# A nanobody against the HAD-like hydrolase P8B7.31, edit by edit

The surface this nanobody covers is a patchwork of loops, short strands and part of a helix, where acidic and polar side chains mix with prolines and other nonpolar groups. It belongs to the HAD-like hydrolase superfamily protein P8B7.31 of Schizosaccharomyces pombe. All structures and binding effects described here come from computation, not measurement.

Target sequence: MVKNIEFPKCVVFDLDYTLWPLWIDTHVTAPFKPSKNDPGVLIDKYGTEICFYSDITGILQELRNQKVTLCVASRTCAPKYAKQALNLMKVPIDGSLKPAIEFFTYVKAWPGSKMDHFKEIHNESGIDYREMVFFDDESRNREVERLGVTFLEKIKKNSLNILSFLKNHMHG

Starting nanobody: QLQLVESGGGLVQAGGSLRLSCTASGSVYRMGWFRQGPGKEREFVAVIWVSVNFPYYVDSVKGRFTISRDNAKNTLYLQMNSLKSEDTAVYYCAARDADLPQTLYWGKGTRVTVSS

Computed backbone of the complex, before any changes:
């Protein structure tokens, strides 16, 4: 039951500088492995750490609690490594540590316009574009509004306050 | 620069208890405890995801140690019960800054000695 907040049916996230503060295809070098010192952290070939922004796990868990379908739409040139990172990263989901990829029903990652990413999500889920909210740090990806998707700007270098923004959007 | 100040270490007999504290100077995403025993590498003990208040422990301390946090004081605690000689170590507080989550900051450590 929704408690005073009407959530969208689907929230779609960019990866780079939206879920984690890096470019997965440029700033780190595969292979990745879980850190033995911190279950929510990956280590790349050279010891560089990969982890979510601080508020992401809480946001994803709250949206999941509200039965929101969660998706990824990424332009990364390294889709294999992006998916590998989400699968290796262990985060709290429903009271236990699980691969972060388990938050997401659809993970769409390939170079090019995100119009195609959203068309695939729509076709596979049957969810109307107007029921989708997209968080992305790059203004060029606002083109998905032509499909009916709500584009919401993300501040590149700071943690997201997605829940506060969704709450304000619902009242507006 | 996030700064971490530990306290609460000391000498205790096996079977005893000790409580460690760690106060952070700024906003934190993850806080936890690591330890380094004599001649050993630093190892994970416990961590808490602050935003979801989710604790996670290494198997050897489950049921004996409790990690908790006082958000108002920005302070992390480790309650250590039923202490064993193998728990003897320097205990380090570690935290990830809320704004720089890929940077891990360390305290200077507090020594715990468990005598038989």
């Amino acid at each position: 039951m929704v408690k005073n907040i009407e959530f969208p049916k689907c929230v779609v996230f960019d990866l780079d500088y939206t879920l984690w503060p890096l470019w997965i295809d440029t700033h780190v070098t595969a292979p990745f492995k879980p850190s033995k010192n911190d279950p929510g952290v990956l280590i790349d070939k050279y010891g560089t750490e990969i982890c979510f922004y601080s508020d992401i796990t809480g946001i994803l868990q709250e949206l999941r609690n509200q039965k929101v379908t969660l998706c990824v739409a990424s332009r990364t040139c390294a889709p294999k490594y992006a998916k590998q990172a989400l699968n290796l990263m262990k985060v709290p989901i429903d009271g236990s540590l699980k691969p972060a990829i388990e938050f997401f029903t659809y993970v769409k990652a390939w170079p090019g316009s995100k119009m195609d990413h959203f068309k695939e999500i729509h076709n596979e889920s049957g969810i109307d574009y107007r029921e989708m909210v997209f968080f992305d740090d790059e203004s060029r990806n606002r083109e998905v509004e032509r499909l009916g998707v709500t584009f919401l700007e993300k501040i590149k270098k700071n943690s997201l306050n997605i829940l506060s923004f969704l709450k304000n959007h619902m009242h507006g | 620069q996030l700064q971490l100040v530990e306290s609460g270490g000391g000498l205790v007999q096996a079977g005893g208890s000790l409580r460690l504290s760690c106060t952070a100077s700024g906003s934190v995403y993850r806080m936890g405890w690591f330890r380094q025993g004599p001649g050993k590498e630093r190892e994970f003990v416990a961590v808490i995801w602050v935003s979801v208040n989710f604790p996670y422990y290494v198997d050897s301390v489950k049921g004996r140690f409790t990690i908790s946090r006082d958000n108002a004081k920005n302070t992390l605690y480790l309650q250590m019960n039923s202490l064993k000689s193998e728990d003897t170590a320097v205990y380090y507080c570690a935290a990830r800054d809320a704004d720089l989550p890929q940077t891990l900051y360390w305290g200077k450590g507090t020594r715990v000695t468990v005598s038989s």

Residues are numbered sequentially along each chain, without an antibody numbering scheme. In the starting model, the binder's first binding loop, CDR1, rests Y29 on target S54 and pairs R30 with target D38. In and beside CDR2, binder W49, V52, F54 and Y56 cover a patch around target P39, P92 and L97. In CDR3, R96 forms salt bridges with target D38 and E49, while framework residues F34 and F44 meet target N37.

Each mutant is compared with the parent, meaning the best design so far.

## S51D

Replacing serine with aspartate in CDR2 gives a mutant that outperforms the starting design in silico. The serine only grazes target S54 and G58, whereas the aspartate hydrogen-bonds to the backbone of G58, in the helix. A carboxylate is a good acceptor for an exposed backbone NH, which may explain the gain.

Elsewhere, binder V52 moves from target P92 to Q61, binder P101 meets target C51, and binder F44 leaves target N37. S51D is carried forward.

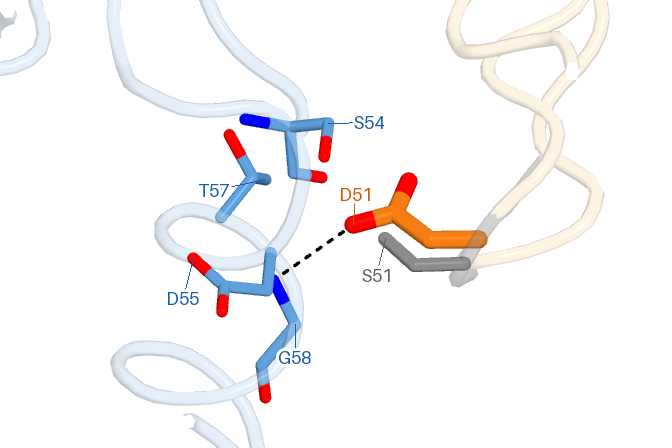
S51D beside target S54, D55, T57 and G58, with the old side chain in gray, the new one in orange and target residues in blue. Here and below, any dashes link polar atoms that lie close in one sampled model; some don't hold up in repeat predictions, and the text doesn't count them.

## D99G

This CDR3 mutant performs about as well as the parent in silico and is not kept. Neither aspartate nor glycine holds a stable contact with the target, so there is probably little to lose here. Binder W49 gains packing on target T57, while binder P101 loses target C51.

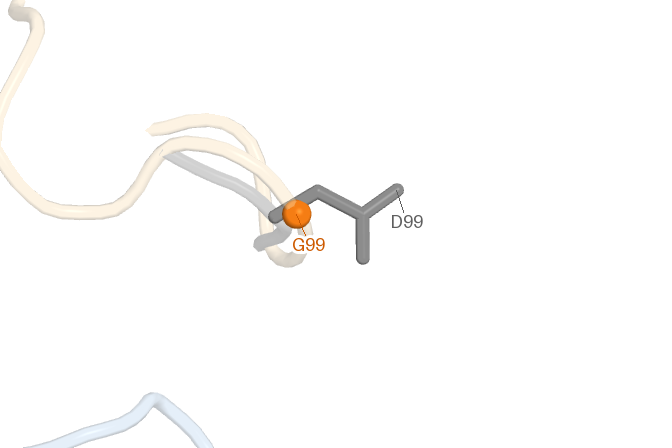
D99G, with no target residue near enough to draw.

## R96D

Reversing this charge at the base of CDR3 makes the mutant underperform the parent by a wide margin in silico. The arginine forms salt bridges with target D38 and E49. With aspartate, the binder cannot be placed reliably, so there are no new contacts to interpret. A likely cause is that repulsion between acids replaces attraction. R96 stays.

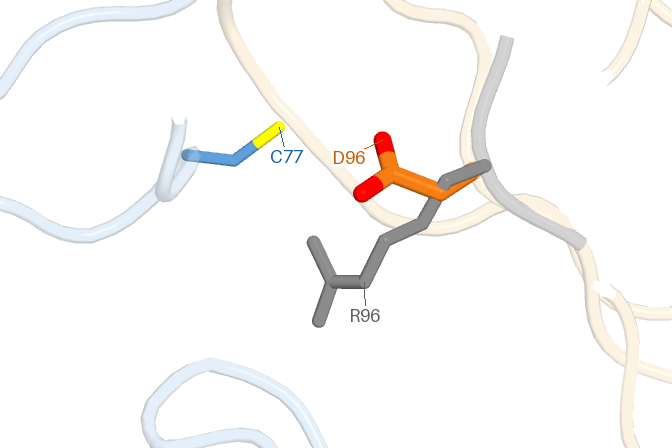
R96D, with the parent overlaid on the mutant's pose and target C77 drawn.

## D51G

Glycine at binder position 51 underperforms the parent in silico. The hydrogen bond to target G58 disappears along with the side chain, and glycine may also loosen the loop. Binder R30 and V47 pick up contacts with target P39, and binder F44 returns to target N37, but these evidently do not compensate. The aspartate is retained.

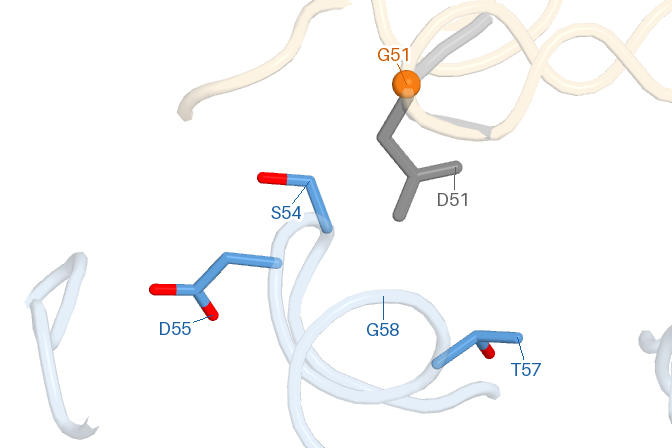
D51G next to target S54, D55, T57 and G58.

## L100P

With proline in place of leucine in CDR3, the mutant outperforms the parent in silico. The leucine has no lasting contact, but the proline sits against target P21 and Y53. Proline rings pack well on aromatic side chains, and their restricted backbone may also steady the loop.

Binder Q102 switches its hydrogen bond from the backbone of target E49 to that of F52, and binder P101 leaves target C51. L100P joins S51D in the parent.

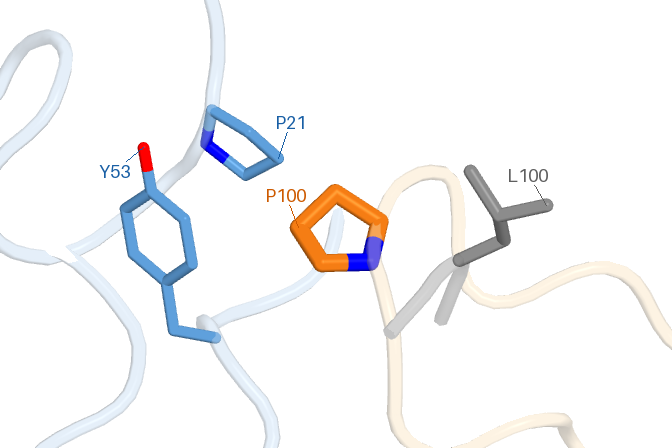
L100P with target P21 and Y53.

## Y29K

Lysine at this CDR1 position slightly outperforms tyrosine in silico. Both lie against target S54, so the direct contact does not explain the difference. A positive charge may suit a neighborhood that includes target D55, although no salt bridge to it appears here.

Binder F44 regains target N37, and binder Q102 adds packing on target Y53 and a hydrogen bond to the S54 backbone. In exchange, binder D51 loses its bond to target G58, and binder R96 loses target D38 and V41. This mixed trade fits a small gain, and Y29K is carried forward.

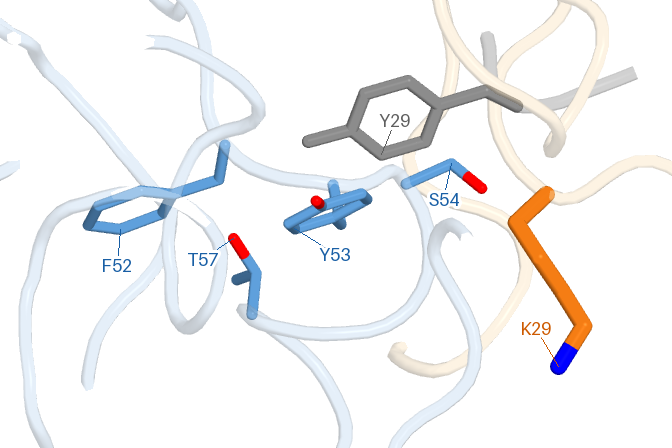
Y29K among target F52, Y53, S54 and T57.

## D99H

Histidine at binder position 99 leaves the mutant roughly level with the parent in silico. The aspartate now brushes target K157 and N158, and the histidine only brushes K157. New packing of binder R30 on target S54 and binder W49 on target G40 brings no clear benefit. Together with D99G, this suggests a tolerant position at the rim. The parent is unchanged.

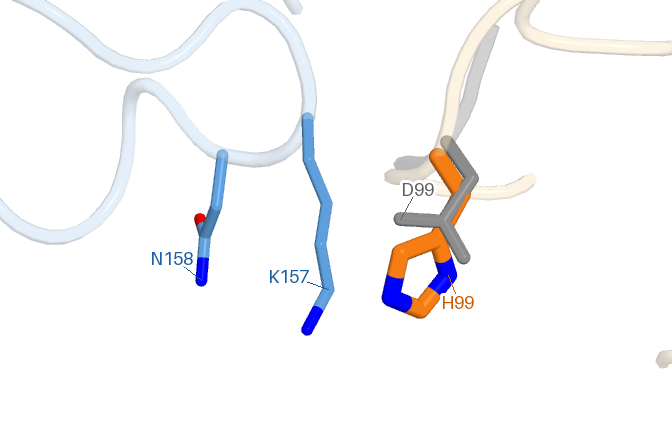
D99H near target K157 and N158.

## N53S

This CDR2 mutant underperforms the parent in silico. Neither side chain engages the target steadily, and the only other change noted is that binder R30 gains target S54, so the contacts do not explain the loss. Asparagine might help shape the loop that presents its neighbors V52 and F54. It stays.

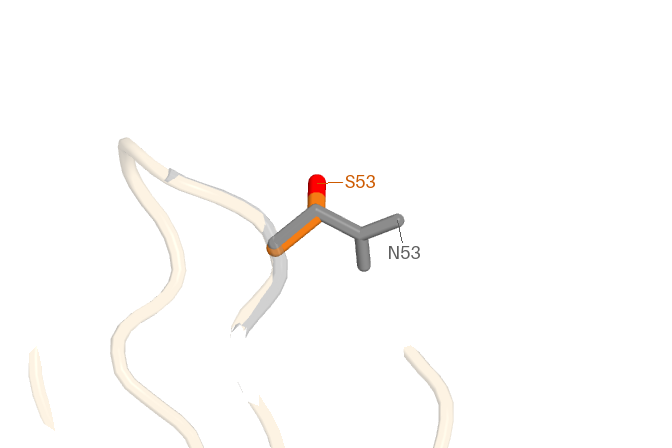
N53S, with no target residue within drawing distance.

## V52W

Enlarging this CDR2 valine to tryptophan produces a mutant that greatly underperforms in silico. In the current parent, the valine fits against target Q61 and P92, where the helix meets a strand. The mutant has no dependable predicted placement, plausibly because the indole ring is too bulky for that space. Valine is kept.

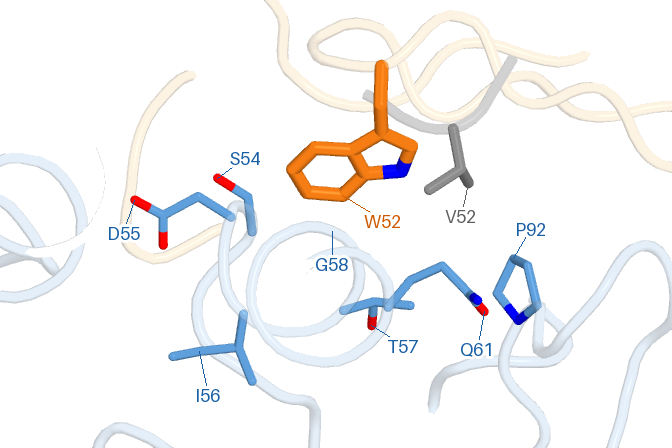
V52W with target residues including S54, T57, Q61 and P92.

## F54T

Threonine underperforms the parent's phenylalanine in silico at this CDR2 position. The aromatic ring spreads across target P92, G95, S96 and L97, while threonine reaches only P92 and G95. Reduced nonpolar coverage is the likely cost.

Binder F44 and Y56 also lose their packing on target N37 and P39. Gains elsewhere, including a restored salt bridge from binder R96 to target D38, are apparently not enough, and the edit is dropped.

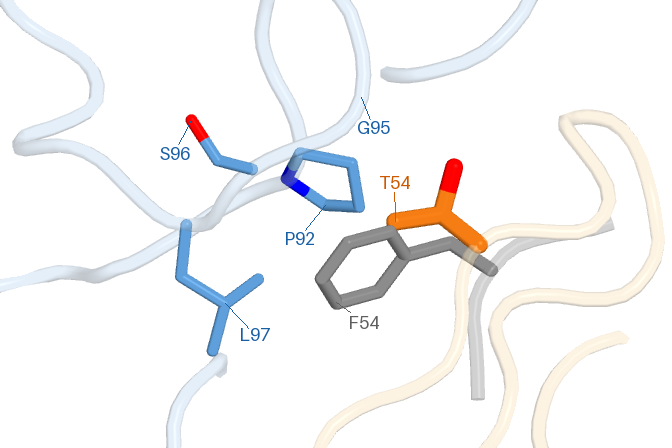
F54T against target P92, G95, S96 and L97.

## K29S

Shortening the CDR1 lysine to serine makes the mutant underperform in silico. Serine still touches target S54, as tyrosine and lysine do, so that contact cannot by itself distinguish them. Lysine's length and charge may both matter.

The effect could also be indirect. Binder D51 recovers its bond to target G58, but binder W49, V52 and P100 lose target T57, P92 and Y53, respectively. K29 remains.

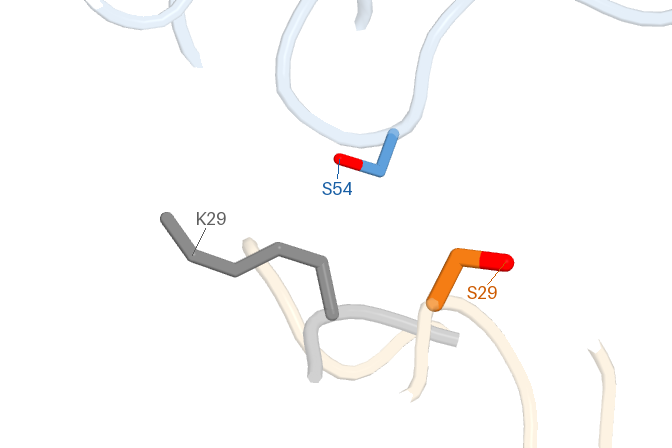
K29S beside target S54.

## W49L

Leucine in place of the CDR2 tryptophan underperforms the parent heavily in silico. The tryptophan spans target P39, T57, P92 and L97, linking loop, helix and strand surfaces. With leucine, the model finds no trustworthy arrangement of the complex. Hydrophobic character alone seems insufficient, and the edit is discarded.

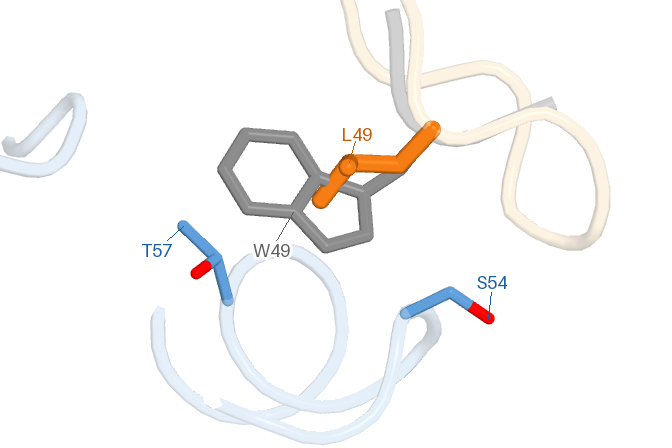
W49L, with the parent overlaid on the mutant's pose and target S54 and T57 drawn.

## W49V

The valine mutant also underperforms by a large margin in silico, and its position on the target is uncertain. A short, branched side chain presumably cannot cover the stretch from target P39 to P92 and L97 as the flat indole does. The parent keeps W49.

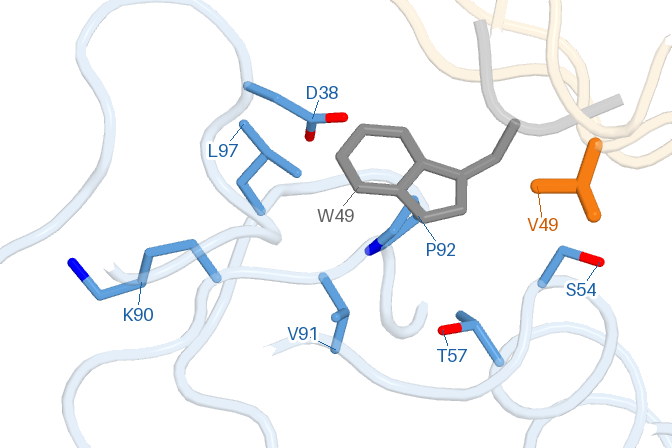
W49V with target residues including D38, T57, P92 and L97.

## R96N

A neutral asparagine at binder position 96 strongly underperforms arginine in silico. The salt bridge to target E49 is lost, asparagine finds no stable partner, and the binder shifts on the target. Binder K29 now pairs with target D55, among other gains, but binder W49, P100 and Q102 lose target T57, Y53 and F52, respectively.

Since neutral and acidic replacements both fare poorly, repulsion cannot be the whole explanation. Arginine's positive charge and reach probably anchor the pose, and it is retained.

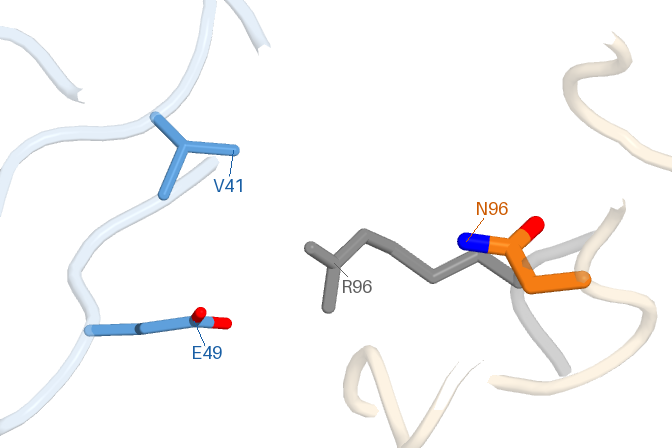
R96N near target V41 and E49.

## D51S

Restoring the original serine yields a mutant that underperforms the parent sharply in silico. The contacts do not account for so large a drop: in this parent, aspartate only skims target D55 and G58, and serine still skims G58. Binder P100 loses target P21, yet binder K29 and R96 gain salt bridges with target D55 and D38.

Aspartate stays. It is favored over serine in both backgrounds tested, even when its hydrogen bond is absent from the model, so that bond is at most part of the reason.

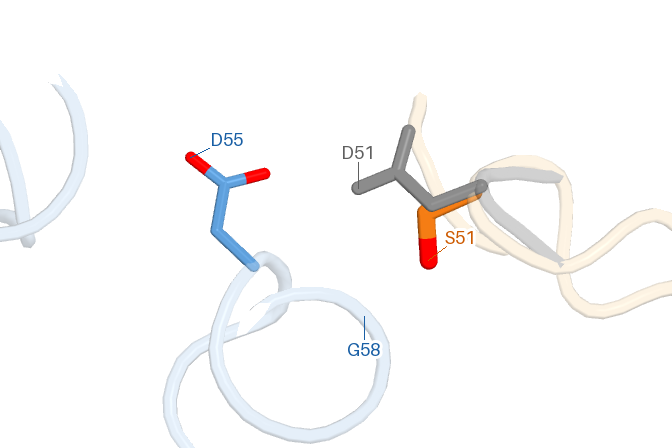
D51S beside target D55 and G58.

## W49F

Phenylalanine at binder position 49 markedly underperforms tryptophan in silico. The smaller ring keeps target P39, P92 and L97 and adds V91, but no longer reaches T57. Despite some gains elsewhere, binder F44, V52 and Y56 lose target N37, Q61 and P39, respectively.

This large loss, alongside those with leucine and valine, suggests that the site needs the full size and shape of the indole. The edit is not kept.

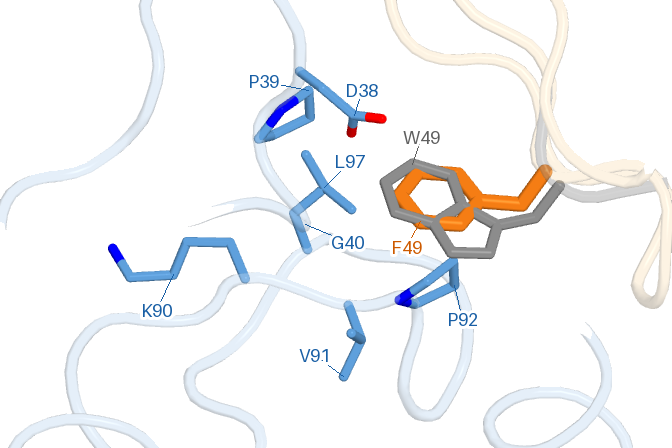
W49F with target residues including P39, V91, P92 and L97.

## A98H

This CDR3 mutant roughly matches the parent in silico. Alanine makes only glancing contact with target S54, whereas histidine lies against target Y53 and hydrogen-bonds to S159 and the backbone of K157. Binder R30 and Q102 also gain packing on target S54 and P21.

The new hydrogen bonds may simply replace ones made with water, leaving little net benefit. The parent keeps alanine.

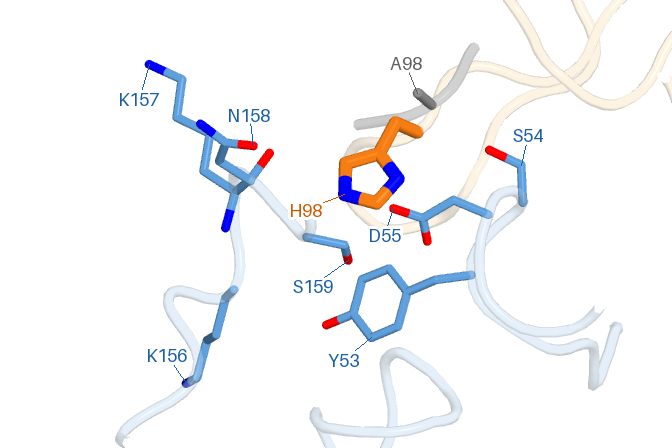
A98H with target residues including Y53, S54, K157 and S159.

## The final design: Y29K, S51D and L100P

The best design combines these three edits. It far outperforms the starting nanobody in silico, and its interface is predicted with confidence.

Final sequence: QLQLVESGGGLVQAGGSLRLSCTASGSVKRMGWFRQGPGKEREFVAVIWVDVNFPYYVDSVKGRFTISRDNAKNTLYLQMNSLKSEDTAVYYCAARDADPPQTLYWGKGTRVTVSS

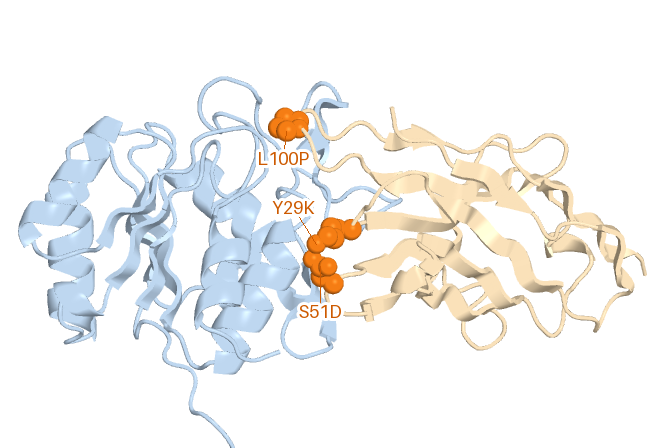
The whole final complex, with the target in pale blue, the binder in pale orange and side chains that differ from the start as orange spheres.

## What this target wants from a binder

The predictions favor broad aromatic coverage of the patch around target P39, P92 and L97. That means tryptophan at binder position 49 and phenylalanine at 54, with a compact valine at 52. They equally favor arginine at binder position 96, facing target E49. Binder R30, F34, F44, Y56 and Q102 also make contacts, but no edit tests their importance.

Around this core, the predictions prefer aspartate at binder position 51 beside the helix, proline at 100 against target P21 and Y53, and, more modestly, lysine at 29. Asparagine at 53 is favored over serine despite lacking a steady contact. Binder positions 98 and 99 accept the substitutions tried without improving.

For predicted binding, the binder edits to avoid are shrinking W49 or F54, putting tryptophan at 52, neutralizing or reversing R96, and trading D51 for serine or glycine or K29 for serine. Added contacts at the rim are not, by themselves, a reason to expect stronger binding.